The binder covered a helical surface of a cation-binding protein from Acidiferrobacter, a patch of hydrophobic side chains bordered by charged and polar ones. All structures and binding effects described here came from computation rather than measurement.

Target sequence: MTRPQSYGNDSALHDEHPGGPSMNTRLIDGFTRHHRTLDLAFEEARQATGDGDFVRARATFQGFRDAIERHMGAEETWLFPAYEARHGHDNALTSILRKGHRDLRGFFEEIAEALDEGDGDEGAALIDTVGQILHHHDEKEEQEFYPAVATLVDDPAPALTALES

Starting binder, 66 residues: SEEAIERLIEWFKENKPDIGAEVDSAVEDIKSGNLKGLEEKIAKIKDPPAKYLIKRAAILRAKAEL

A model of the two together, with the target as the first chain:
Amino acid sequence: MTRPQSYGNDSALHDEHPGGPSMNTRLIDGFTRHHRTLDLAFEEARQATGDGDFVRARATFQGFRDAIERHMGAEETWLFPAYEARHGHDNALTSILRKGHRDLRGFFEEIAEALDEGDGDEGAALIDTVGQILHHHDEKEEQEFYPAVATLVDDPAPALTALES
Amino acid sequence: SEEAIERLIEWFKENKPDIGAEVDSAVEDIKSGNLKGLEEKIAKIKDPPAKYLIKRAAILRAKAEL
Repeated sequence: MTRPQSYGNDSALHDEHPGGPSMNTRLIDGFTRHHRTLDLAFEEARQATGDGDFVRARATFQGFRDAIERHMGAEETWLFPAYEARHGHDNALTSILRKGHRDLRGFFEEIAEALDEGDGDEGAALIDTVGQILHHHDEKEEQEFYPAVATLVDDPAPALTALES
Repeated sequence: SEEAIERLIEWFKENKPDIGAEVDSAVEDIKSGNLKGLEEKIAKIKDPPAKYLIKRAAILRAKAEL
């Protein structure tokens, strides 16, 4: 019985080669796609704020907050601990990412307060500023963290399910 | 809140040093009473995060002095 092997398929991160480490592409793809969904939700809040539509801005920003809290929670419950078990609880990478989560939660509260007050200039400036921070944080996860932790997680299902719960 | 603004500034100093330097320069103008220099810098800034952070830093310093 011959094993199938796709030599020309460069999009496959895991193959059936014996003895090689594998990378959980479902974990990487799932969390990266969720960042894109969050980007769209954040952009809706940005547009509503710029339009002066604070009913829609508050609602869309709250929807974003709910979704990104599930995202950060999934990382904190399932991904950060797996990385920390291998690299120590005080490792630089998850220390930076955990700090980023704490800071972002405070920044989201500032945005929500500005939108609640109907302060469009403050809200727009905060959204623009925090959007750059969020992009930088997500980029570090996609380029450094997800590839690294994907080699450490065998079953991505609990983490992927947490994104939706 | 003052804590949030300080954390935003800290982030830019660590990750976008050019923006952090602009904020530091504006804080020095505030501390030295160089309001004309501060106003001229603000007028030239096009980067929304830098402009926002400088404005918030100026407000915080003005409140501390009153």

In the starting model, the binder's S1 hydrogen-bonded to the target's E110, and helix 1 ran across the patch from there. Its A4 lay against E110, R7 formed a salt bridge with D103, and R7 and L8 both met F107. Further along, W11, F12 and N15 together covered the target's T129, I133 and H136. From helix 4, P49 rested on T129 and Q132, while Y52 lay over E122, A125 and L126 and hydrogen-bonded to E122. Every swap below was made in the binder, and each step was compared with the running best.

The first step, R56D, was predicted to bind far worse. R56, on helix 4, had only grazed the target's E122, yet the variant could not be placed with confidence. Putting an acid beside a glutamate may have turned a weak attraction into repulsion.

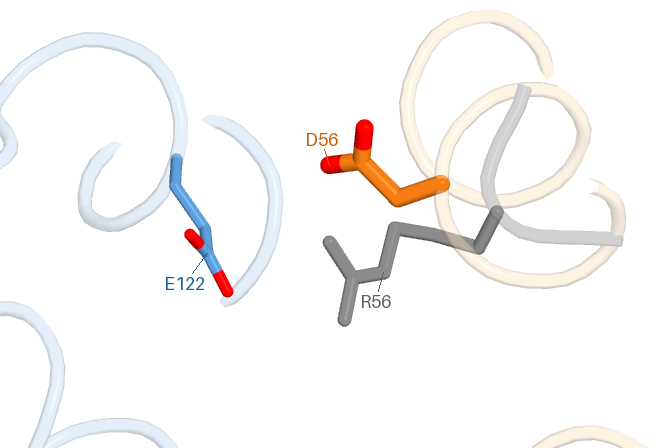
R56D beside target E122, with the old side chain gray, the new one orange and target residues blue, as in all the close-ups. The close-ups each come from a single predicted structure, whose polar contacts are dashed; some don't hold up in repeat predictions, and the text doesn't count them.

With L8N+F12Y, the modelled interface deteriorated sharply, leaving no reliable binding position. L8 had lain against the target's F107, and F12 against T129 and I133. Both swaps brought polar groups into a largely hydrophobic area, where burying them without hydrogen-bond partners would be costly. Either could have been responsible.

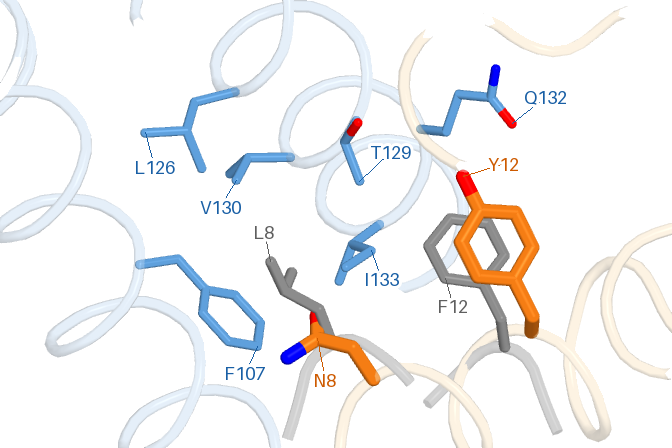
L8N+F12Y among target F107, T129 and I133.

S1A+E10N+R56A ranked lower. Alanine has no hydroxyl, and the hydrogen bonds from position 1 to the target's E110 gave way to a faint touch. The marginal contacts of E10 with K99 and R56 with E122 also disappeared. The lost hydrogen bonds offered the most visible explanation, though their effect was not isolated.

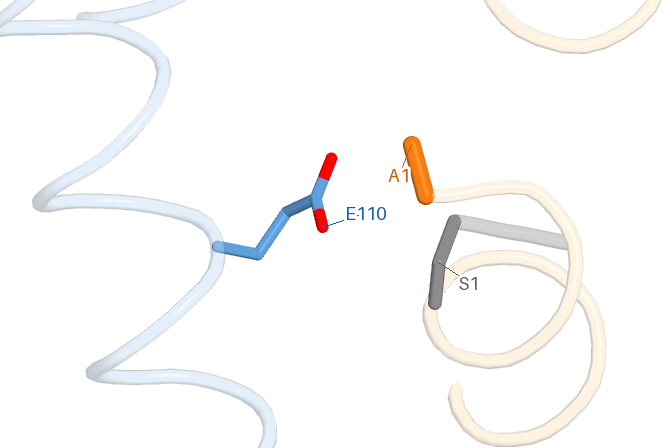
S1A next to target E110.

Next came R7Q+P49K+Y52W, which ranked far lower. Glutamine could not reproduce R7's salt bridge with the target's D103, lysine put a long charged chain where proline had met T129 and Q132, and tryptophan replaced Y52's hydroxyl-bearing ring with a bulkier one. No dependable complex emerged to show which mattered most.

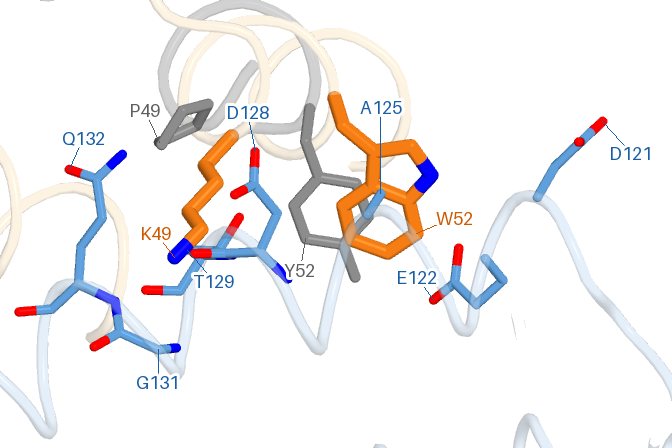
Y52W and P49K near target E122, A125, T129 and Q132.

Predicted binding fell steeply with L8D+E10D+N15D, and the binder's placement became uncertain. These swaps on helix 1 shortened the acid near the target's K99 and added negative charges against F107 and H136. Aspartate at position 8 looked especially unsuitable, since a carboxylate gives up favorable contact with water when pressed against a hydrophobic ring.

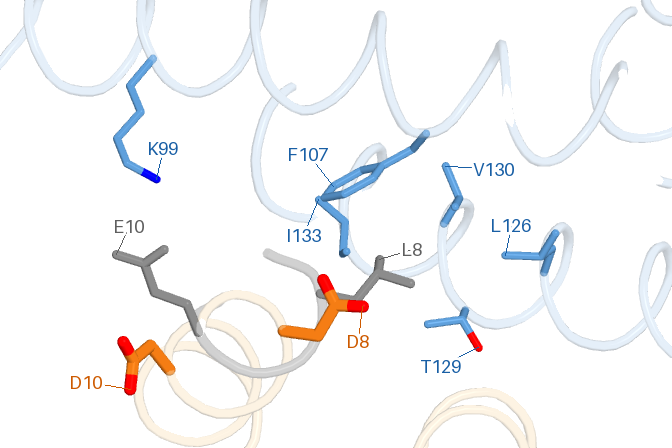
L8D and E10D with target K99, F107 and L126.

N15D+P48I+R56V was also predicted to bind much worse. N15 had leaned on the target's H136, whereas P48 and R56 had merely brushed D128 and E122. Such light contacts did little to explain why the model lost its defined arrangement. The new charge at 15 or a disturbance of helix 4 might have contributed.

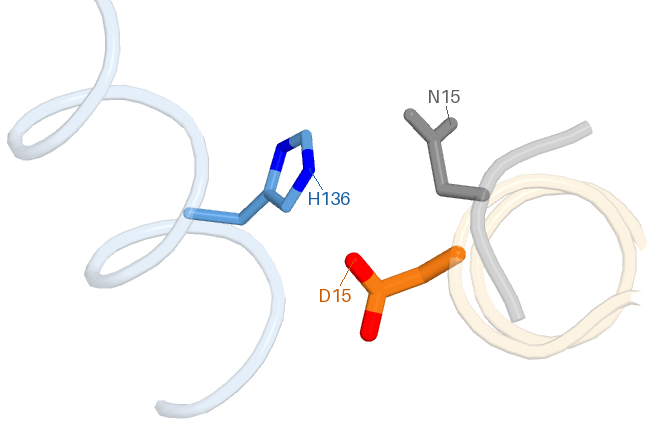
N15D beside target H136.

The modelled interface improved with E2R+K16E, which became the running best. Position 2, on helix 1, had no lasting target contact before or after, and loop position 16 lost its slight touch on Q132, so the swapped residues' own contacts did not explain the gain. Elsewhere, the binder's R56 settled against E122. This design also had salt bridges from R56 to E122 and from E14 to K99.

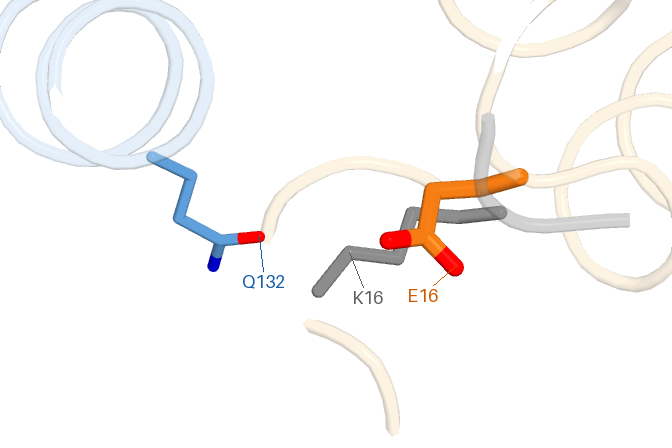
K16E near target Q132.

W11F+F12Y ranked far below the new running best and gave no trustworthy complex. W11 had spread its large ring system over the target's I133 and H136, and phenylalanine offered less surface for that job. Next door, tyrosine added a hydroxyl near T129 and I133. Keeping both positions aromatic was not enough.

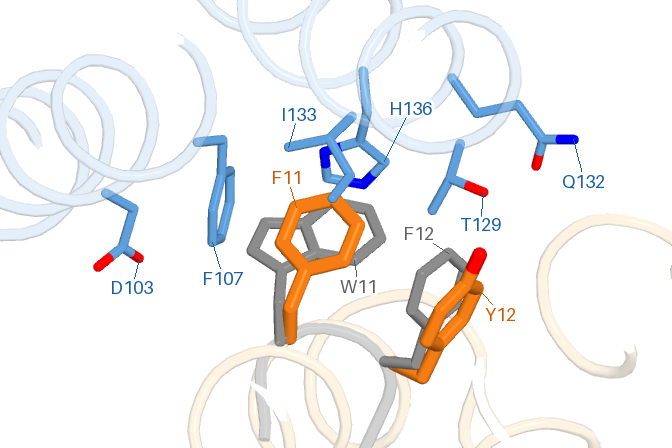
W11F+F12Y facing target T129, I133 and H136.

For E14Y+N15R+Y52F, predicted binding was much poorer. Tyrosine removed the charge that had paired E14 with the target's K99, arginine put a long cation against H136, and phenylalanine lacked the hydroxyl with which Y52 could bond to E122. Each was a plausible cost, but without a well-defined complex they could not be separated.

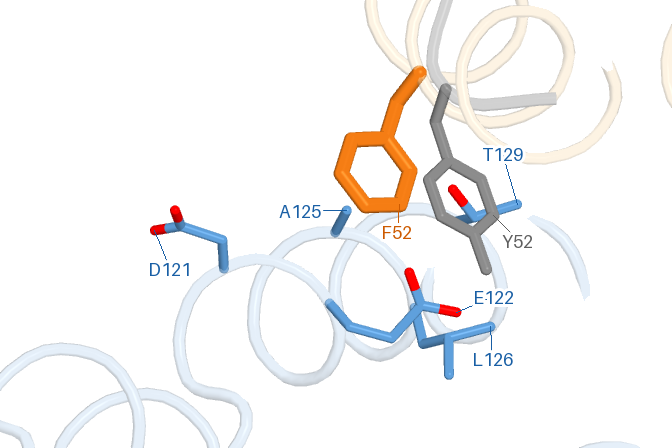
Y52F with target E122, A125 and L126.

The pair W11L+Y52F made the modelled interface deteriorate severely, and no convincing placement remained. Leucine kept position 11 hydrophobic but had no broad, flat face to lay over the target's I133 and H136. Position 52 again lost its hydroxyl near E122, so both contacting helices were altered at once.

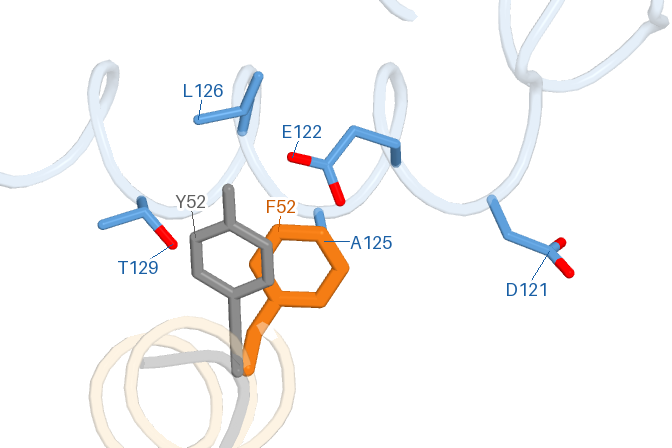
Y52F alongside target E122, L126 and T129.

W11F+D47E was predicted to bind far worse. D47, in a loop, had scarcely reached the target's Q132, and glutamate preserved its charge. That made the smaller ring over I133 and H136 the likelier reason the binder no longer docked reliably, an inference consistent with the earlier replacements of W11.

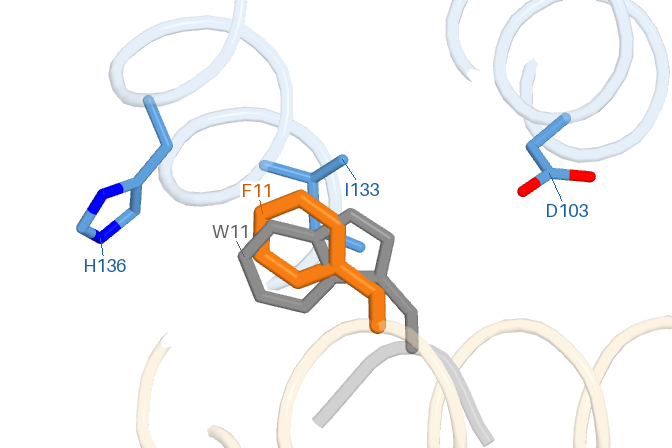
W11F near target D103, I133 and H136.

On its own, P49A ranked much lower. Proline, near the start of helix 4, had fitted against the target's T129 and Q132. Alanine is smaller and leaves the backbone freer, and in this sequence the complex became poorly defined. The contacts could not show whether packing or stiffness was at issue.

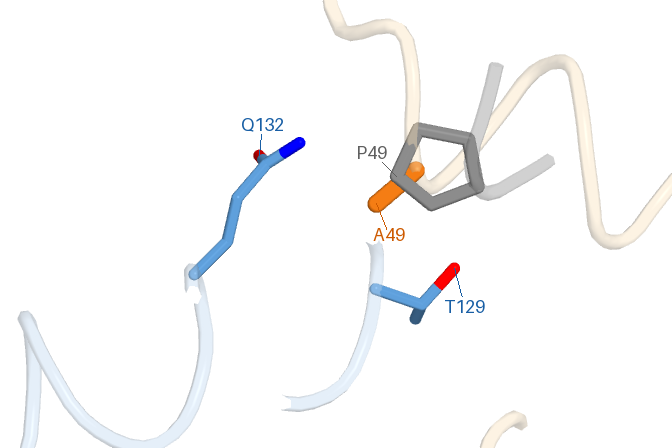
P49A beside target T129 and Q132.

R7K+L8S+Y52R brought a large drop in predicted binding, with no credible docking arrangement. Lysine retained the charge for the target's D103 but lacked arginine's flat guanidinium group, which can lie against a ring such as F107. Serine withdrew hydrophobic surface from that same ring, and arginine at 52 replaced the aromatic cover over A125 and L126.

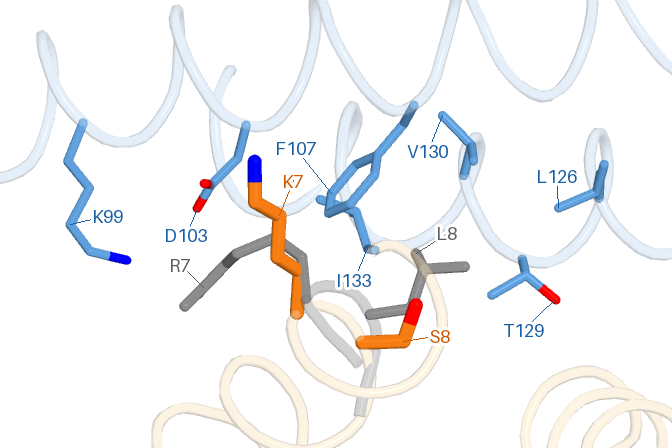
R7K and L8S around target D103, F107 and L126.

The modelled interface deteriorated heavily with L8K+P49F, and the binder's position was left unresolved. Lysine introduced a charge where leucine had met the target's F107. Phenylalanine may also have been too large for the space that proline had filled beside T129 and Q132.

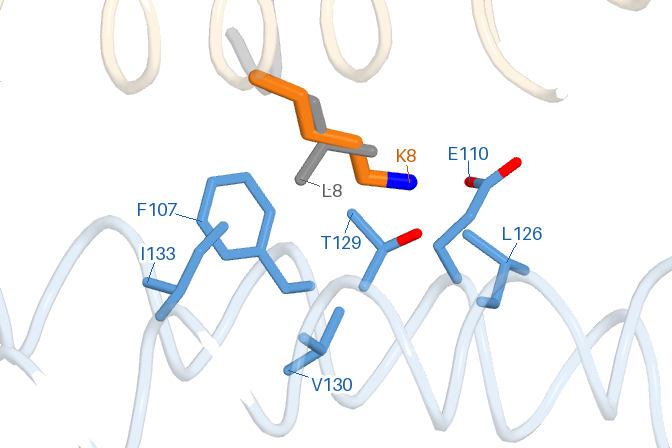
L8K among target F107, E110 and L126.

R7Y+Y52D+R56K ranked far lower and could not be docked with any certainty. Tyrosine relieved the closeness of R7 to the target's like-charged K99, but gave up the salt bridge with D103. Aspartate at 52 removed a ring from A125 and L126 and set an acid near E122. Lysine at 56, still positive, was chemically the mildest swap.

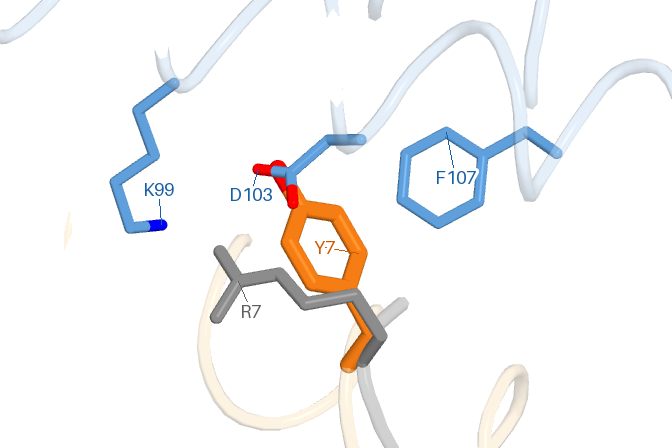
R7Y with target K99, D103 and F107.

The single swap L8M was predicted to bind better and was carried forward. Methionine kept leucine's contact with the target's F107 and also reached L126. Its longer, unbranched, flexible chain probably filled this hydrophobic space more fully, without the polar or charged groups that the earlier swaps at this position had introduced.

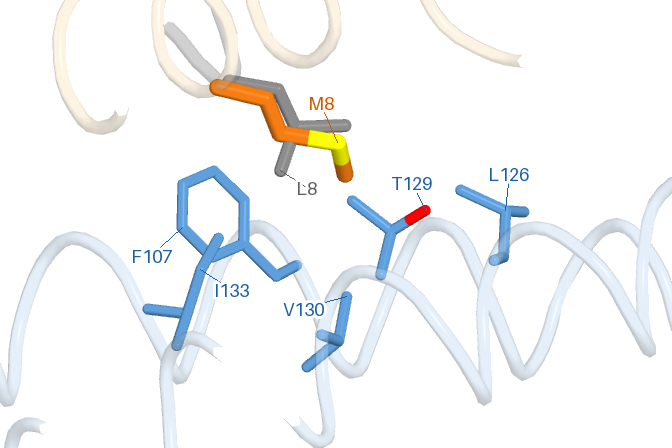
L8M amid target F107, L126 and V130.

M8T+P49I+Y52F ranked well below that design, with no secure placement on the target. Threonine, short and polar, was unlikely to span F107 and L126 as methionine had. Isoleucine added branched bulk near T129 and Q132, and the hydroxyl at 52 was again removed. Y52F never appeared alone, so its own cost remained unknown.

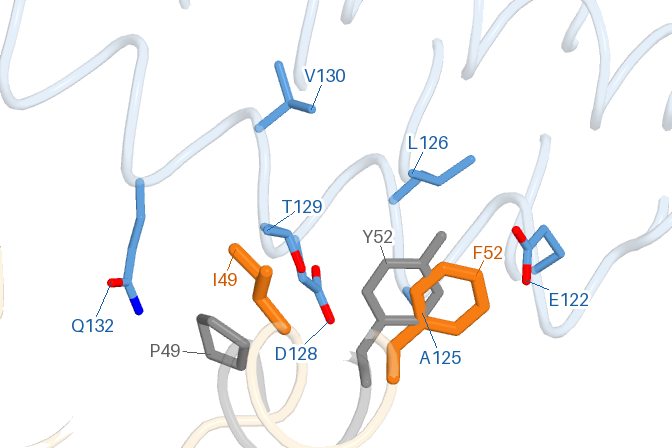
Y52F and P49I near target E122, L126, T129 and Q132.

With D47S+P49A+R56M, the modelled interface improved, and all three swaps were kept. Loop position 47 made no stable contact before or after. A49 held on to the target's T129 but not Q132, which instead met the binder's F12 and hydrogen-bonded to E16. M56 gave up the salt bridge and only skimmed E122, while Y52 lost its hydrogen bond and packing there and gained contact with T129.

These shifts suggested a small repositioning of the binder, though no single swap could be credited. P49A had ranked much lower alone, before L8M, D47S and R56M were present, so its effect apparently depended on the surrounding sequence.

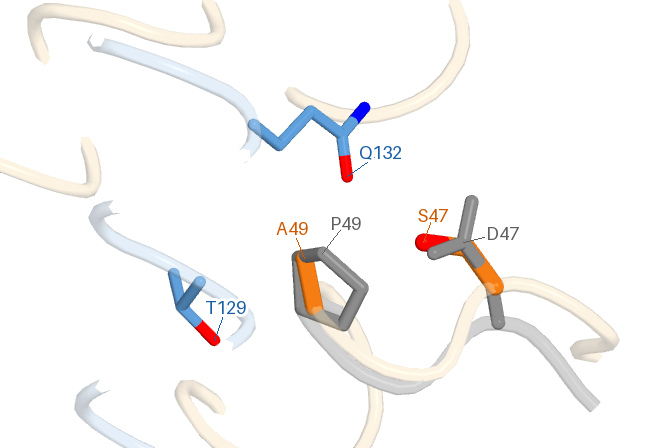
P49A and D47S with target T129 and Q132.

That design was the overall best. It carried E2R+L8M+K16E+D47S+P49A+R56M, had a confidently modelled interface and was predicted to bind far better than the start.

Final binder: SREAIERMIEWFKENEPDIGAEVDSAVEDIKSGNLKGLEEKIAKIKSPAAKYLIKMAAILRAKAEL

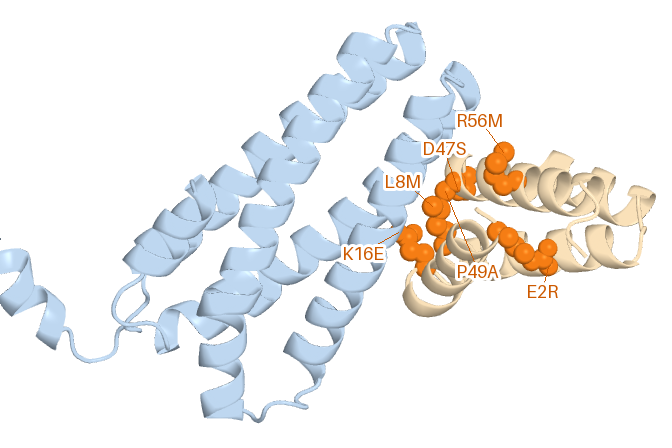
The whole final complex, with the target pale blue, the binder pale orange and side chains that differ from the start as orange spheres.

Taken together, the predictions favored broad hydrophobic coverage of the target's F107, L126, T129 and I133. The binder supplied it with a long, flexible methionine at 8, tryptophan at 11 extending over H136, phenylalanine at 12 and tyrosine at 52. Position 49 suited a compact residue, either proline or, in the final context, alanine.

Around that center, the preferred model matched the target's polar rim: S1 hydrogen-bonded to E110, R7 paired with D103, E14 with K99 and E16 with Q132, while N15 rested on H136. The target's E122 formed a salt bridge with the binder's K55, so neither arginine at 56 nor Y52's hydrogen bond to E122 was indispensable.

The predictions most directly disfavored aspartate at 56, beside E122. They also argued against polar or charged residues at 8, smaller side chains at 11, a hydroxyl on the ring at 12, bulk at 49 and replacing R7 or Y52, although those lessons came from combined swaps and were less certain.